# A Nanobody on DltD from Aeribacillus, Swap by Swap

The target is DltD from Aeribacillus, shown here as a sequence that may be only one domain of the protein. DltD belongs to the bacterial machinery that attaches D-alanine to teichoic acids. The binder is a nanobody, and both chains are numbered sequentially from their first residue, so antibody numbering schemes do not apply.

Target sequence: MDILLEERENQTIYFYCIASNDYRYDLAVIFSNQFFGKAMVMSLQTERFMLMCKEDIDKEEIWADKLGIHCTDTEQCKDFFRTILTNHHLAEQY

Starting nanobody sequence: QVQLQESGGGLVQAGESLRLSCAASGGTSSLYSMGWFRQAPGKEREFVASISVLFGLAYAMDFVKGRFTISRDNSKNTLYLQMNSLKPEDTAVYYCAATERRTTSLADKAYDYWGQGTQVTVSS

Computed backbone of the complex, before any changes:
């Protein structure tokens, strides 16, 4: 088995615990040049992920099931995702 | 089989602090989460705080936020609840709980293993 491509990068993994009255969500978020401007958002509970950009936030059908986010919490999660994607954009500018 | 043993409860005056401990033994390598629940007389058992075993991600309910801190010592398989600025309404039996399930639920039925409880009494 030959390695055809190997690339390495150093990135911070952002761990978040967010919660509502009835549920908690344990998320890991990774930014990488390999994700072409999207963030990898992973649920530590479902062990699934998706690549998310700002345009994906309002389309809960692409992320809610993968991330195990209950329908009662989707609006709060949209606000959370807007916050983390905005903060990363600002950090990249500096 | 996972076994949980609480300690550190007692009688204190309002404004004082207590630190609860929960020693975990048995097949603990598969645990996803550990947490604290409490039950006052005549009331339902309620979620207080939890921590993920692998990642140390902690959450505490708003009614104790800023006053209670959950932490875990991985080397000793011990869960802690540091309770500061205690109020008479914090009087309850405190239970250590653990689960192997990767659930999002905060309900007590989501937890598989339970300690016997330790009494915390806060006098005014």
């Amino acid at each position: 088995m030959d390695i055809l491509l190997e690339e390495r990068e150093n990135q911070t993994i952002y761990f978040y615990c967010i919660a509502s009255n009835d549920y908690r969500y344990d998320l890991a978020v990774i930014f990488s040049n390999q994700f072409f401007g999207k963030a990898m958002v992973m649920s530590l509970q479902t062990e699934r992920f998706m690549l998310m950009c700002k345009e994906d936030i309002d389309k809960e059908e692409i992320w809610a099931d993968k991330l195990g986010i209950h329908c009662t919490d989707t609006e709060q999660c949209k606000d959370f995702f807007r916050t983390i994607l905005t903060n990363h954009h600002l950090a990249e500018q500096y | 089989q996972v076994q949980l043993q609480e300690s550190g409860g007692g009688l204190v005056q309002a404004g004082e602090s207590l630190r609860l401990s929960c020693a975990a033994s048995g097949g603990t390598s598969s645990l996803y989460s550990m947490g604290w629940f409490r039950q006052a007389p005549g009331k339902e058992r309620e979620f207080v705080a939890s921590i993920s075993v692998l990642f140390g991600l902690a959450y505490a309910m708003d009614f104790v936020k800023g006053r209670f801190t959950i932490s875990r010592d991985n080397s000793k398989n011990t869960l802690y609840l540091q309770m500061n600025s205690l109020k008479p309404e914090d009087t309850a039996v405190y239970y250590c709980a653990a689960t192997e399930r990767r659930t999002t639920s905060l309900a007590d039925k989501a937890y598989d293993y339970w300690g016997q409880g330790t009494q915390v009494t806060v006098s005014s």

Every structure and every outcome in this talk was computed, not measured; whether any of these designs really binds is unknown.

The starting design sat on a patch made of target strands (Phe15 to Cys17, Ala19, Arg24 to Asp26, Glu47) and the loops beside them. All three binder loops took part. In CDR1, Tyr32 hydrogen-bonded to target Asp26 and lay against Gln45. In CDR2, Ser50 held target Arg24 through both its backbone and its side chain, Phe55 covered Phe15 and Leu44, Leu57 met Phe15 and Asp26, and Tyr59 rested on Ala19. In CDR3, Arg102 formed a salt bridge with Glu47, while Thr104 and Leu106 paired backbone to backbone with Arg24 and Asp22.

## 1. Tyr32→Phe with Phe55→Ser

The first variant changed two loops at once. Tyr32 made the Asp26 hydrogen bond and touched Gln45; Phe55 covered Phe15 and Leu44.

The pair was predicted to stabilize the complex, and it became the working design. Phe32 now lay on Leu44 and Gln45, without the bond to Asp26. Ser55 kept only Phe15. Nearby, binder Leu57 left Asp26 for Tyr16 and Cys17, and the Thr103 backbone lost its hydrogen bond to Gln45. Leu57's less polar surroundings may have helped, but the two swaps cannot be separated here.

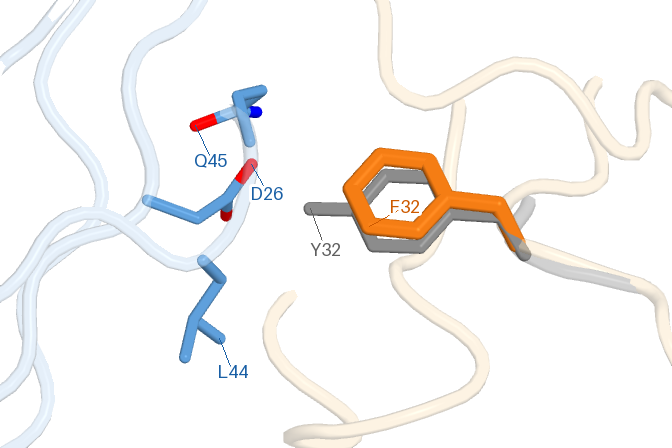
Close-up of Tyr32→Phe near target residues Asp26, Leu44 and Gln45, with the old side chain in gray, the new one in orange and the target in blue. The close-ups each come from a single predicted structure, whose polar contacts are dashed; only those that persist from model to model count as bonds in the text.

## 2. Ser52→Asn

Ser52, in CDR2, sat near target Arg24, Asp26 and Leu44 but made only slight contact with them. The swap to Asn kept the position polar and made the side chain longer.

This variant came out ahead in the prediction, and Asn52 joined the working design. The new side chain rested against Asp26. The likely reason is reach: a longer polar group can meet a charged neighbor that Ser only grazed.

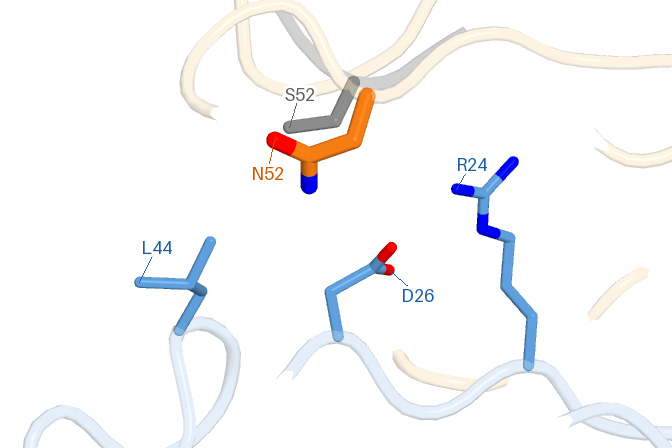
Close-up of Ser52→Asn near target residues Arg24, Asp26 and Leu44.

## 3. Arg102→Lys

Arg102, in CDR3, did several jobs. It formed a salt bridge with target Glu47, its side chain hydrogen-bonded to the backbone of Leu44, and it lay along Gln45. Lys keeps the positive charge on a different end group.

The prediction hardly moved, and the working design stayed as it was, with Arg102. Lys102 kept the salt bridge and the contacts with Gln45 and Glu47 but lost the bond to Leu44's backbone. Retaining the charge opposite Glu47 probably accounts for most of the tolerance.

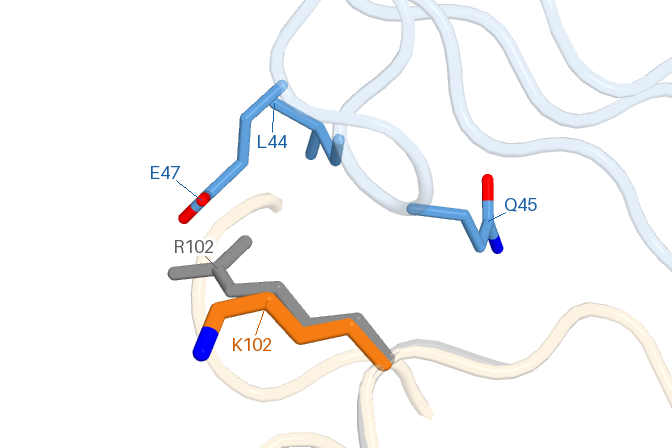
Close-up of Arg102→Lys near target residues Leu44, Gln45 and Glu47.

## 4. Phe32→Glu with Leu106→Glu

Here two hydrophobic residues became acidic. Phe32 lay on Leu44 and Gln45. Leu106 packed among Asp22, Tyr23 and Arg24, and its backbone paired with that of Asp22.

The variant was predicted to destabilize the complex severely, so neither Glu was kept. The model gave no reliable placement for the altered interface, which leaves no new contacts to interpret. One plausible problem is charge, since Glu106 would bring a negative group close to target Asp22. How much each swap contributed is unknown.

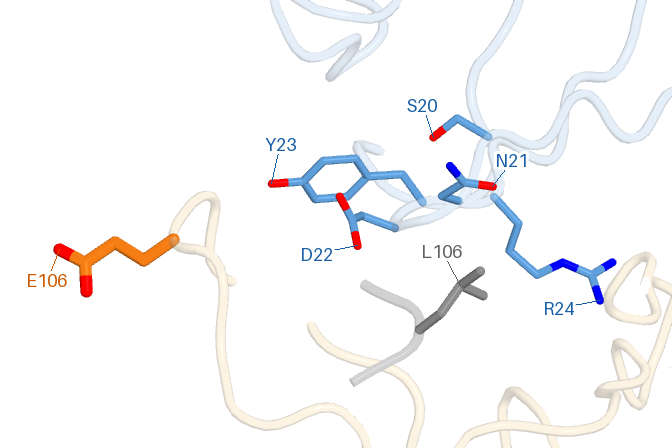
Close-up of Leu106→Glu, with the variant laid onto the earlier design's pose, near target residues Ser20, Asn21, Asp22, Tyr23 and Arg24.

## 5. Ser50→Leu with Thr103→Ser

Ser50 gripped target Arg24 twice, once through its backbone and once through its side chain. Thr103, in CDR3, only grazed Gln45.

The pair came out behind in the prediction, and the working design kept Ser50 and Thr103. Leu50 still lay against Arg24 but made neither hydrogen bond, and the backbone bond from Leu57 to Arg24 also disappeared. New bonds from Ser33 to Arg24 and from Asn52 to Asp26 did not make up the difference. Leu has no polar side-chain group to offer Arg24, which may explain much of the loss, though Ser103 changed alongside it.

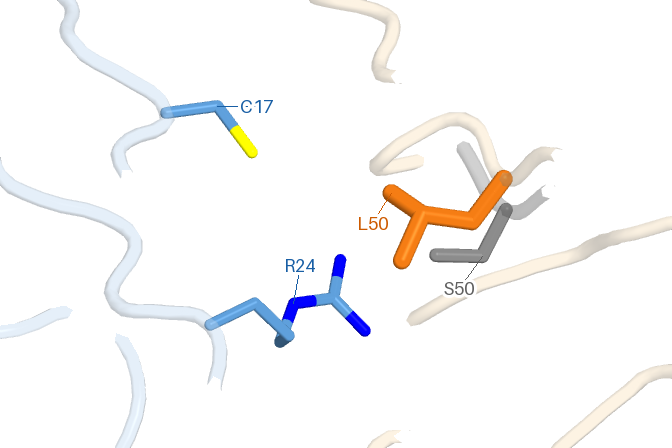
Close-up of Ser50→Leu near target residues Cys17 and Arg24.

## 6. Phe32→Tyr with Ser55→Arg

This variant returned Tyr to position 32, where Phe had been lying on Leu44 and Gln45. It also put a long, charged side chain at position 55, where Ser touched Phe15.

It was predicted to destabilize the complex, and both swaps were dropped. Tyr32 recovered its hydrogen bond to Asp26 and stayed on Gln45, but it no longer packed against Leu44. Arg55 still touched Phe15. Asn52 bonded to Asp26, and the Thr103 backbone bonded to Gln45. On paper these contacts look richer, so they do not explain the result.

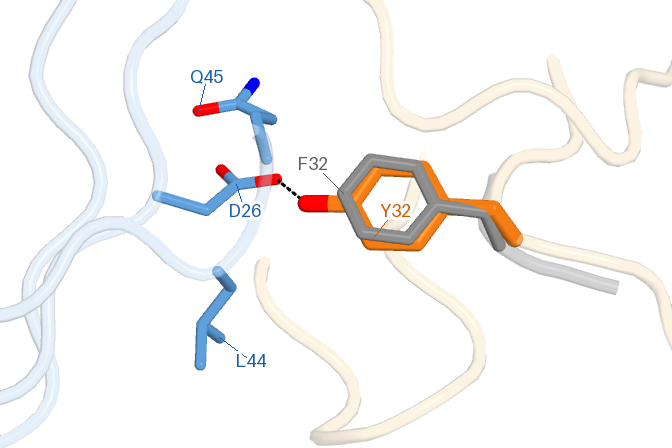
Close-up of Phe32→Tyr near target residues Asp26, Leu44 and Gln45.

## 7. Ser50→Gln

This time Ser50 changed alone. The replacement was again polar, but considerably longer than the residue that bonded to Arg24 through both backbone and side chain.

The complex was predicted to be strongly destabilized, and Ser50 stayed. Gln50 kept the backbone bond and lay against Arg24, but the side-chain bond was gone. Tyr59 and Thr104 also moved into contact with Arg24. Size is the likely culprit: polarity alone did not preserve what the small Ser did.

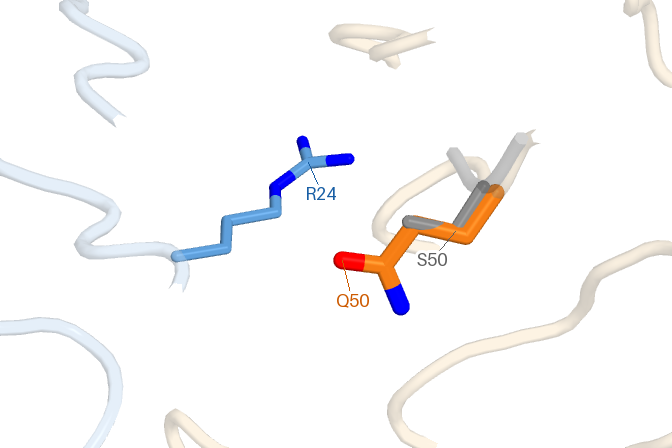
Close-up of Ser50→Gln near target residue Arg24.

## 8. Leu106→Phe

Leu106 packed among Asp22, Tyr23 and Arg24 while its backbone paired with Asp22. Phe is also hydrophobic, but larger and aromatic.

The variant came out behind, and Leu106 remained. Phe106 kept every one of those contacts and added Asn21. The contact list therefore shows no obvious loss; the extra bulk may simply fit less comfortably.

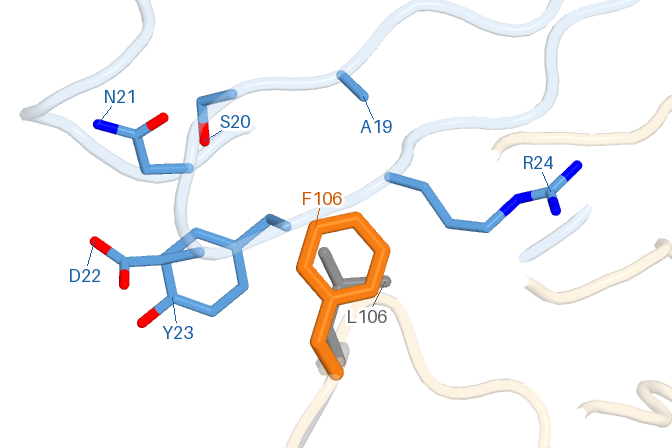
Close-up of Leu106→Phe near target residues Ala19, Ser20, Asn21, Asp22, Tyr23 and Arg24.

## 9. Phe32→Tyr with Asn52→Thr

Tyr was paired here with a change at position 52. Phe32 lay on Leu44 and Gln45, and Asn52 rested against Asp26.

A large predicted destabilization followed, and the working design was unchanged. Tyr32 bonded to Asp26 again, but Thr52 only skimmed Arg24 and Asp26. Ser55 lost Phe15 and Leu57 lost Cys17, although Leu57 regained Asp26. The shorter Thr probably gave up Asn's reach, but the variant cannot divide the blame.

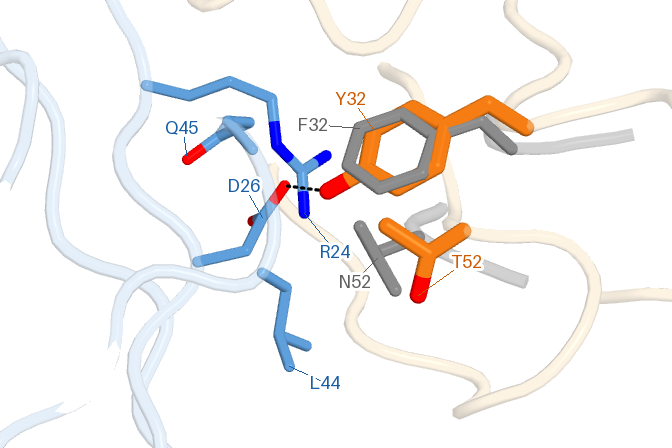
Close-up of Phe32→Tyr and Asn52→Thr near target residues Arg24, Asp26, Leu44 and Gln45.

## 10. Ser55→Leu

Ser55 touched only Phe15. Leu offered a larger hydrophobic surface at the same spot.

The prediction placed this variant behind the working design, which kept Ser55. Leu55 did reach both Phe15 and Leu44, while Leu57 traded Tyr16 for Asp26. That trade set a hydrophobic side chain against a charged one, a possible cost of the bulkier neighbor.

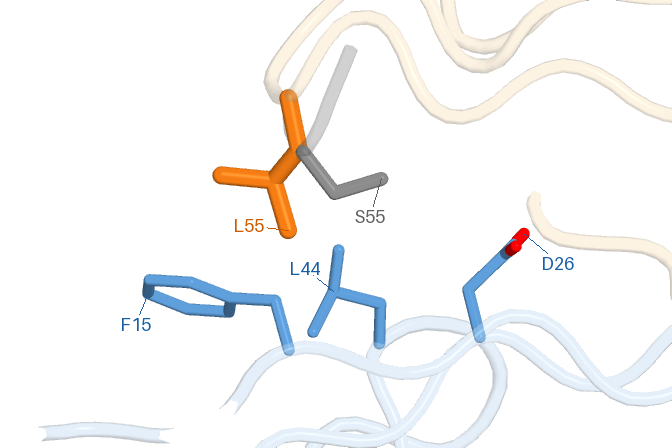
Close-up of Ser55→Leu near target residues Phe15, Asp26 and Leu44.

## 11. Tyr59→Arg with Arg102→Ile

Tyr59 rested on target Ala19. Arg102 held Glu47 by a salt bridge, bonded to Leu44's backbone and lay along Gln45.

The pair fell far behind, and both original residues stayed. No trustworthy arrangement of the interface emerged, so new contacts cannot be described. Ile102 has no charge to set against Glu47, which is a likely part of the problem; the share due to Arg59 is unknown.

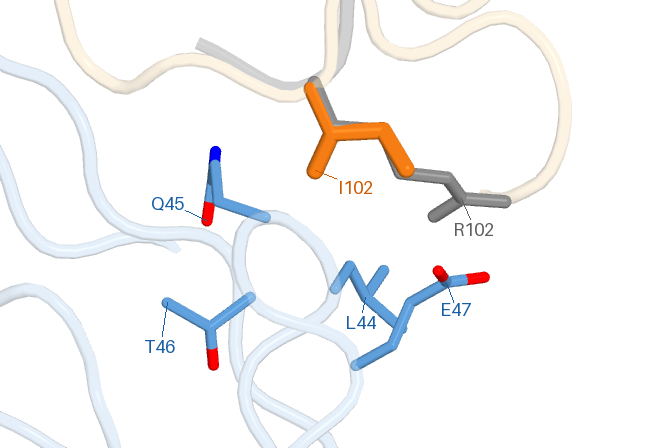
Close-up of Arg102→Ile, with the variant laid onto the earlier design's pose, near target residues Leu44, Gln45, Thr46 and Glu47.

## 12. Phe32→Tyr

Now the aromatic swap stood alone. Phe32 lay on Leu44 and Gln45, and Tyr differs from it by a single hydroxyl group.

That small change was predicted to destabilize the complex strongly, so Phe32 stayed. Tyr32 kept both packing contacts and bonded to Asp26 and Gln45. Asn52 bonded to Asp26 and Tyr59 reached Arg24, while Leu106 lost its contact with Arg24. The contacts do not account for so large a drop. Burying a polar hydroxyl can be costly, but that is only a possibility.

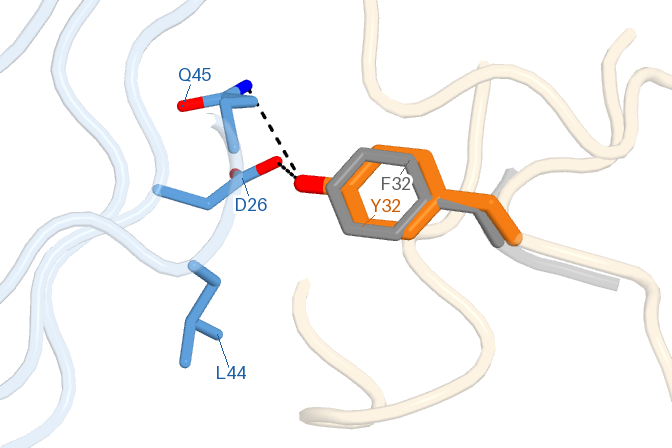
Close-up of Phe32→Tyr near target residues Asp26, Leu44 and Gln45.

## 13. Ser33→Met with Leu57→Val

Ser33, in CDR1, had no steady contact with the target. Leu57 packed on Phe15, Tyr16 and Cys17, and its backbone bonded to Arg24.

This variant came out ahead, and both swaps entered the working design. Met33 now lay against Arg24. Val57 kept Phe15, Cys17 and the backbone bond, giving up only Tyr16. Met's long side chain probably helped by filling space that Ser left open, though the pair does not isolate it.

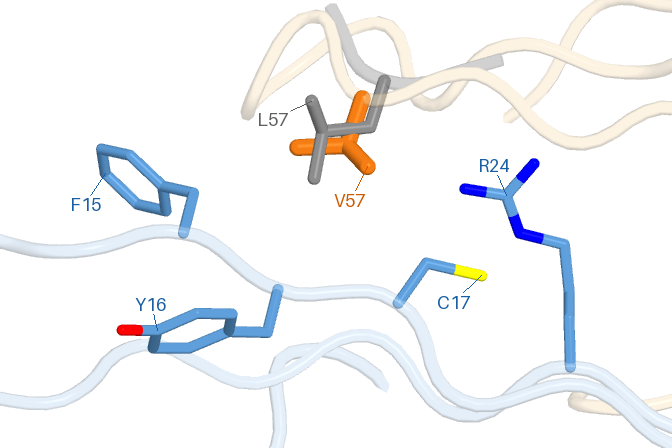
Close-up of Leu57→Val near target residues Phe15, Tyr16, Cys17 and Arg24.

## 14. Phe32→His with Ser105→Arg

Phe32 lay on Leu44 and Gln45; Ser105, in CDR3, just brushed Asp22 and Tyr23. The swaps brought in a more polar ring and a long positive side chain.

The complex was predicted to be destabilized, and neither swap was carried forward. His32 kept Gln45 but lost Leu44, which Leu54 now touched instead. Arg105 packed on Tyr23, while Arg102 lost its bond to Leu44's backbone. A more polar ring probably suits Leu44 less well, but Arg105 may also have mattered.

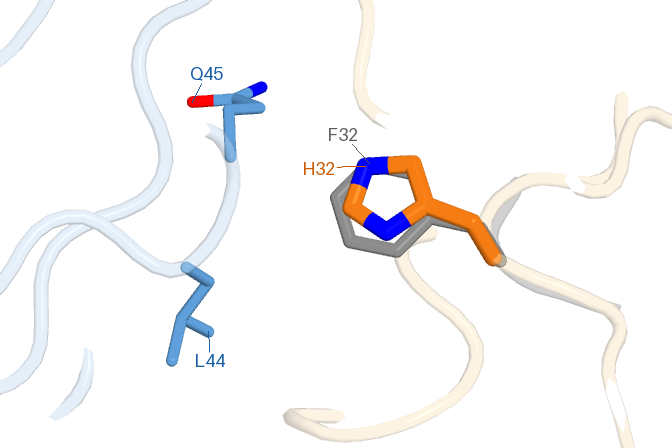
Close-up of Phe32→His near target residues Leu44 and Gln45.

## 15. Thr104→Asp

Thr104 packed among Tyr23, Tyr25 and Gln45, and its backbone paired with that of Arg24. Asp added a negative charge.

The two designs were predicted to be about equal, so Thr104 stayed in the working design. Asp104 kept all the earlier contacts and gained a hydrogen bond to His70, and the Thr103 backbone bonded to Gln45. The cost of drawing a charged group away from water may have cancelled those gains.

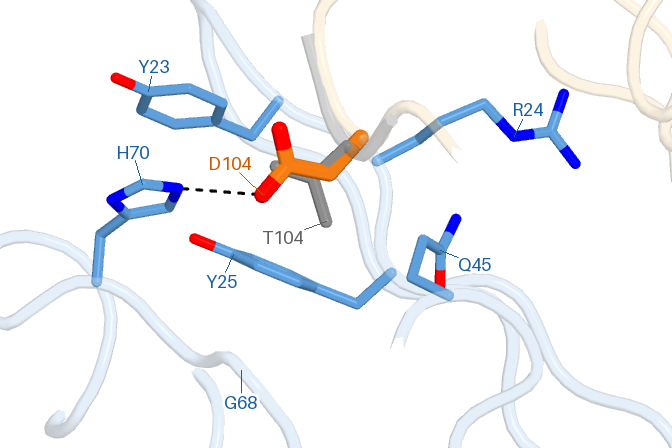
Close-up of Thr104→Asp near target residues Tyr23, Arg24, Tyr25, Gln45, Gly68 and His70.

## 16. Met33→Glu

Met33 lay against Arg24. Glu could offer that Arg an opposite charge.

Even so, the variant came out behind, and Met33 remained. Glu33 did form a salt bridge with Arg24, but it also sat close to Asp26, which carries the same negative charge. That repulsion may have outweighed the attraction.

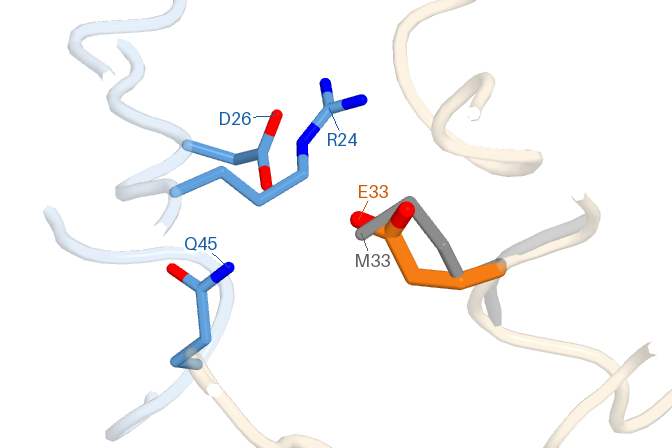
Close-up of Met33→Glu near target residues Arg24, Asp26 and Gln45.

## 17. Val57→Trp with Thr103→Arg

Val57 packed on Phe15 and Cys17 and bonded to Arg24 through its backbone. Thr103 only grazed Gln45.

The pair was predicted to destabilize the complex by a wide margin, and the working design kept Val57 and Thr103. Trp57 held Phe15 and the backbone bond but lost Cys17, and Ser55 lost Phe15. Arg103 gained nothing firm, despite new contacts from Asn52 to Asp26 and Ser105 to Tyr23. Trp was probably too bulky for this spot, though Arg103 shares the uncertainty.

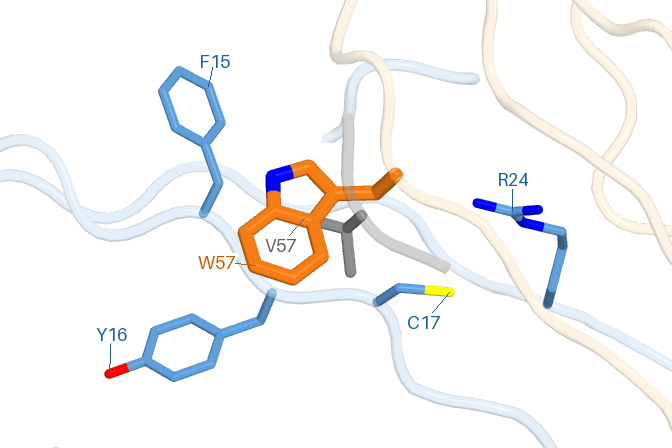
Close-up of Val57→Trp near target residues Phe15, Tyr16, Cys17 and Arg24.

## The design that remained

The best design overall was the one that emerged from the Ser33→Met and Leu57→Val variant. It differed from the start by Phe32, Met33, Asn52, Ser55 and Val57, and it was predicted to form a far more stable complex than the starting design.

Final nanobody sequence: QVQLQESGGGLVQAGESLRLSCAASGGTSSLFMMGWFRQAPGKEREFVASINVLSGVAYAMDFVKGRFTISRDNSKNTLYLQMNSLKPEDTAVYYCAATERRTTSLADKAYDYWGQGTQVTVSS

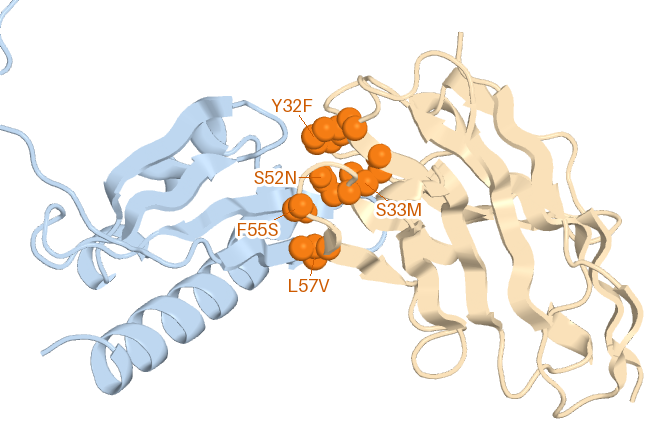
The whole final complex, with the target in pale blue, the binder in pale orange and the side chains that differ from the start as orange spheres.

## What this target wants from a binder

The predictions favored a closely fitted CDR2 around target Phe15, Cys17 and Arg24. Position 50 wanted a small Ser that could bond to Arg24; Gln alone did badly, and Leu did worse in company. Position 52 favored Asn beside Asp26 over the shorter Ser. Position 55 favored Ser over Leu. Position 57 suited a modest hydrophobic residue, with Trp a poor prospect, though it was tested only in a pair.

In CDR1, position 32 called for Phe, against Leu44 and Gln45. Tyr alone was costly even with extra hydrogen bonds, and His and Glu also lost, each alongside another swap. At position 33, Met was favored over Glu, whose charge sat too near Asp26.

In CDR3, position 102 wanted a positive charge facing Glu47, and Arg or Lys served about equally. Position 104 accepted Thr or Asp. Position 106 favored Leu over Phe, and an acidic residue beside Asp22 looks unwise, though Glu was tried only in a pair. Tyr59, resting on Ala19, is worth keeping, but its own contribution was never isolated.

The broader lesson is that more contacts did not reliably mean a better prediction. Fit, and charge matched to every nearby residue, appeared to matter more.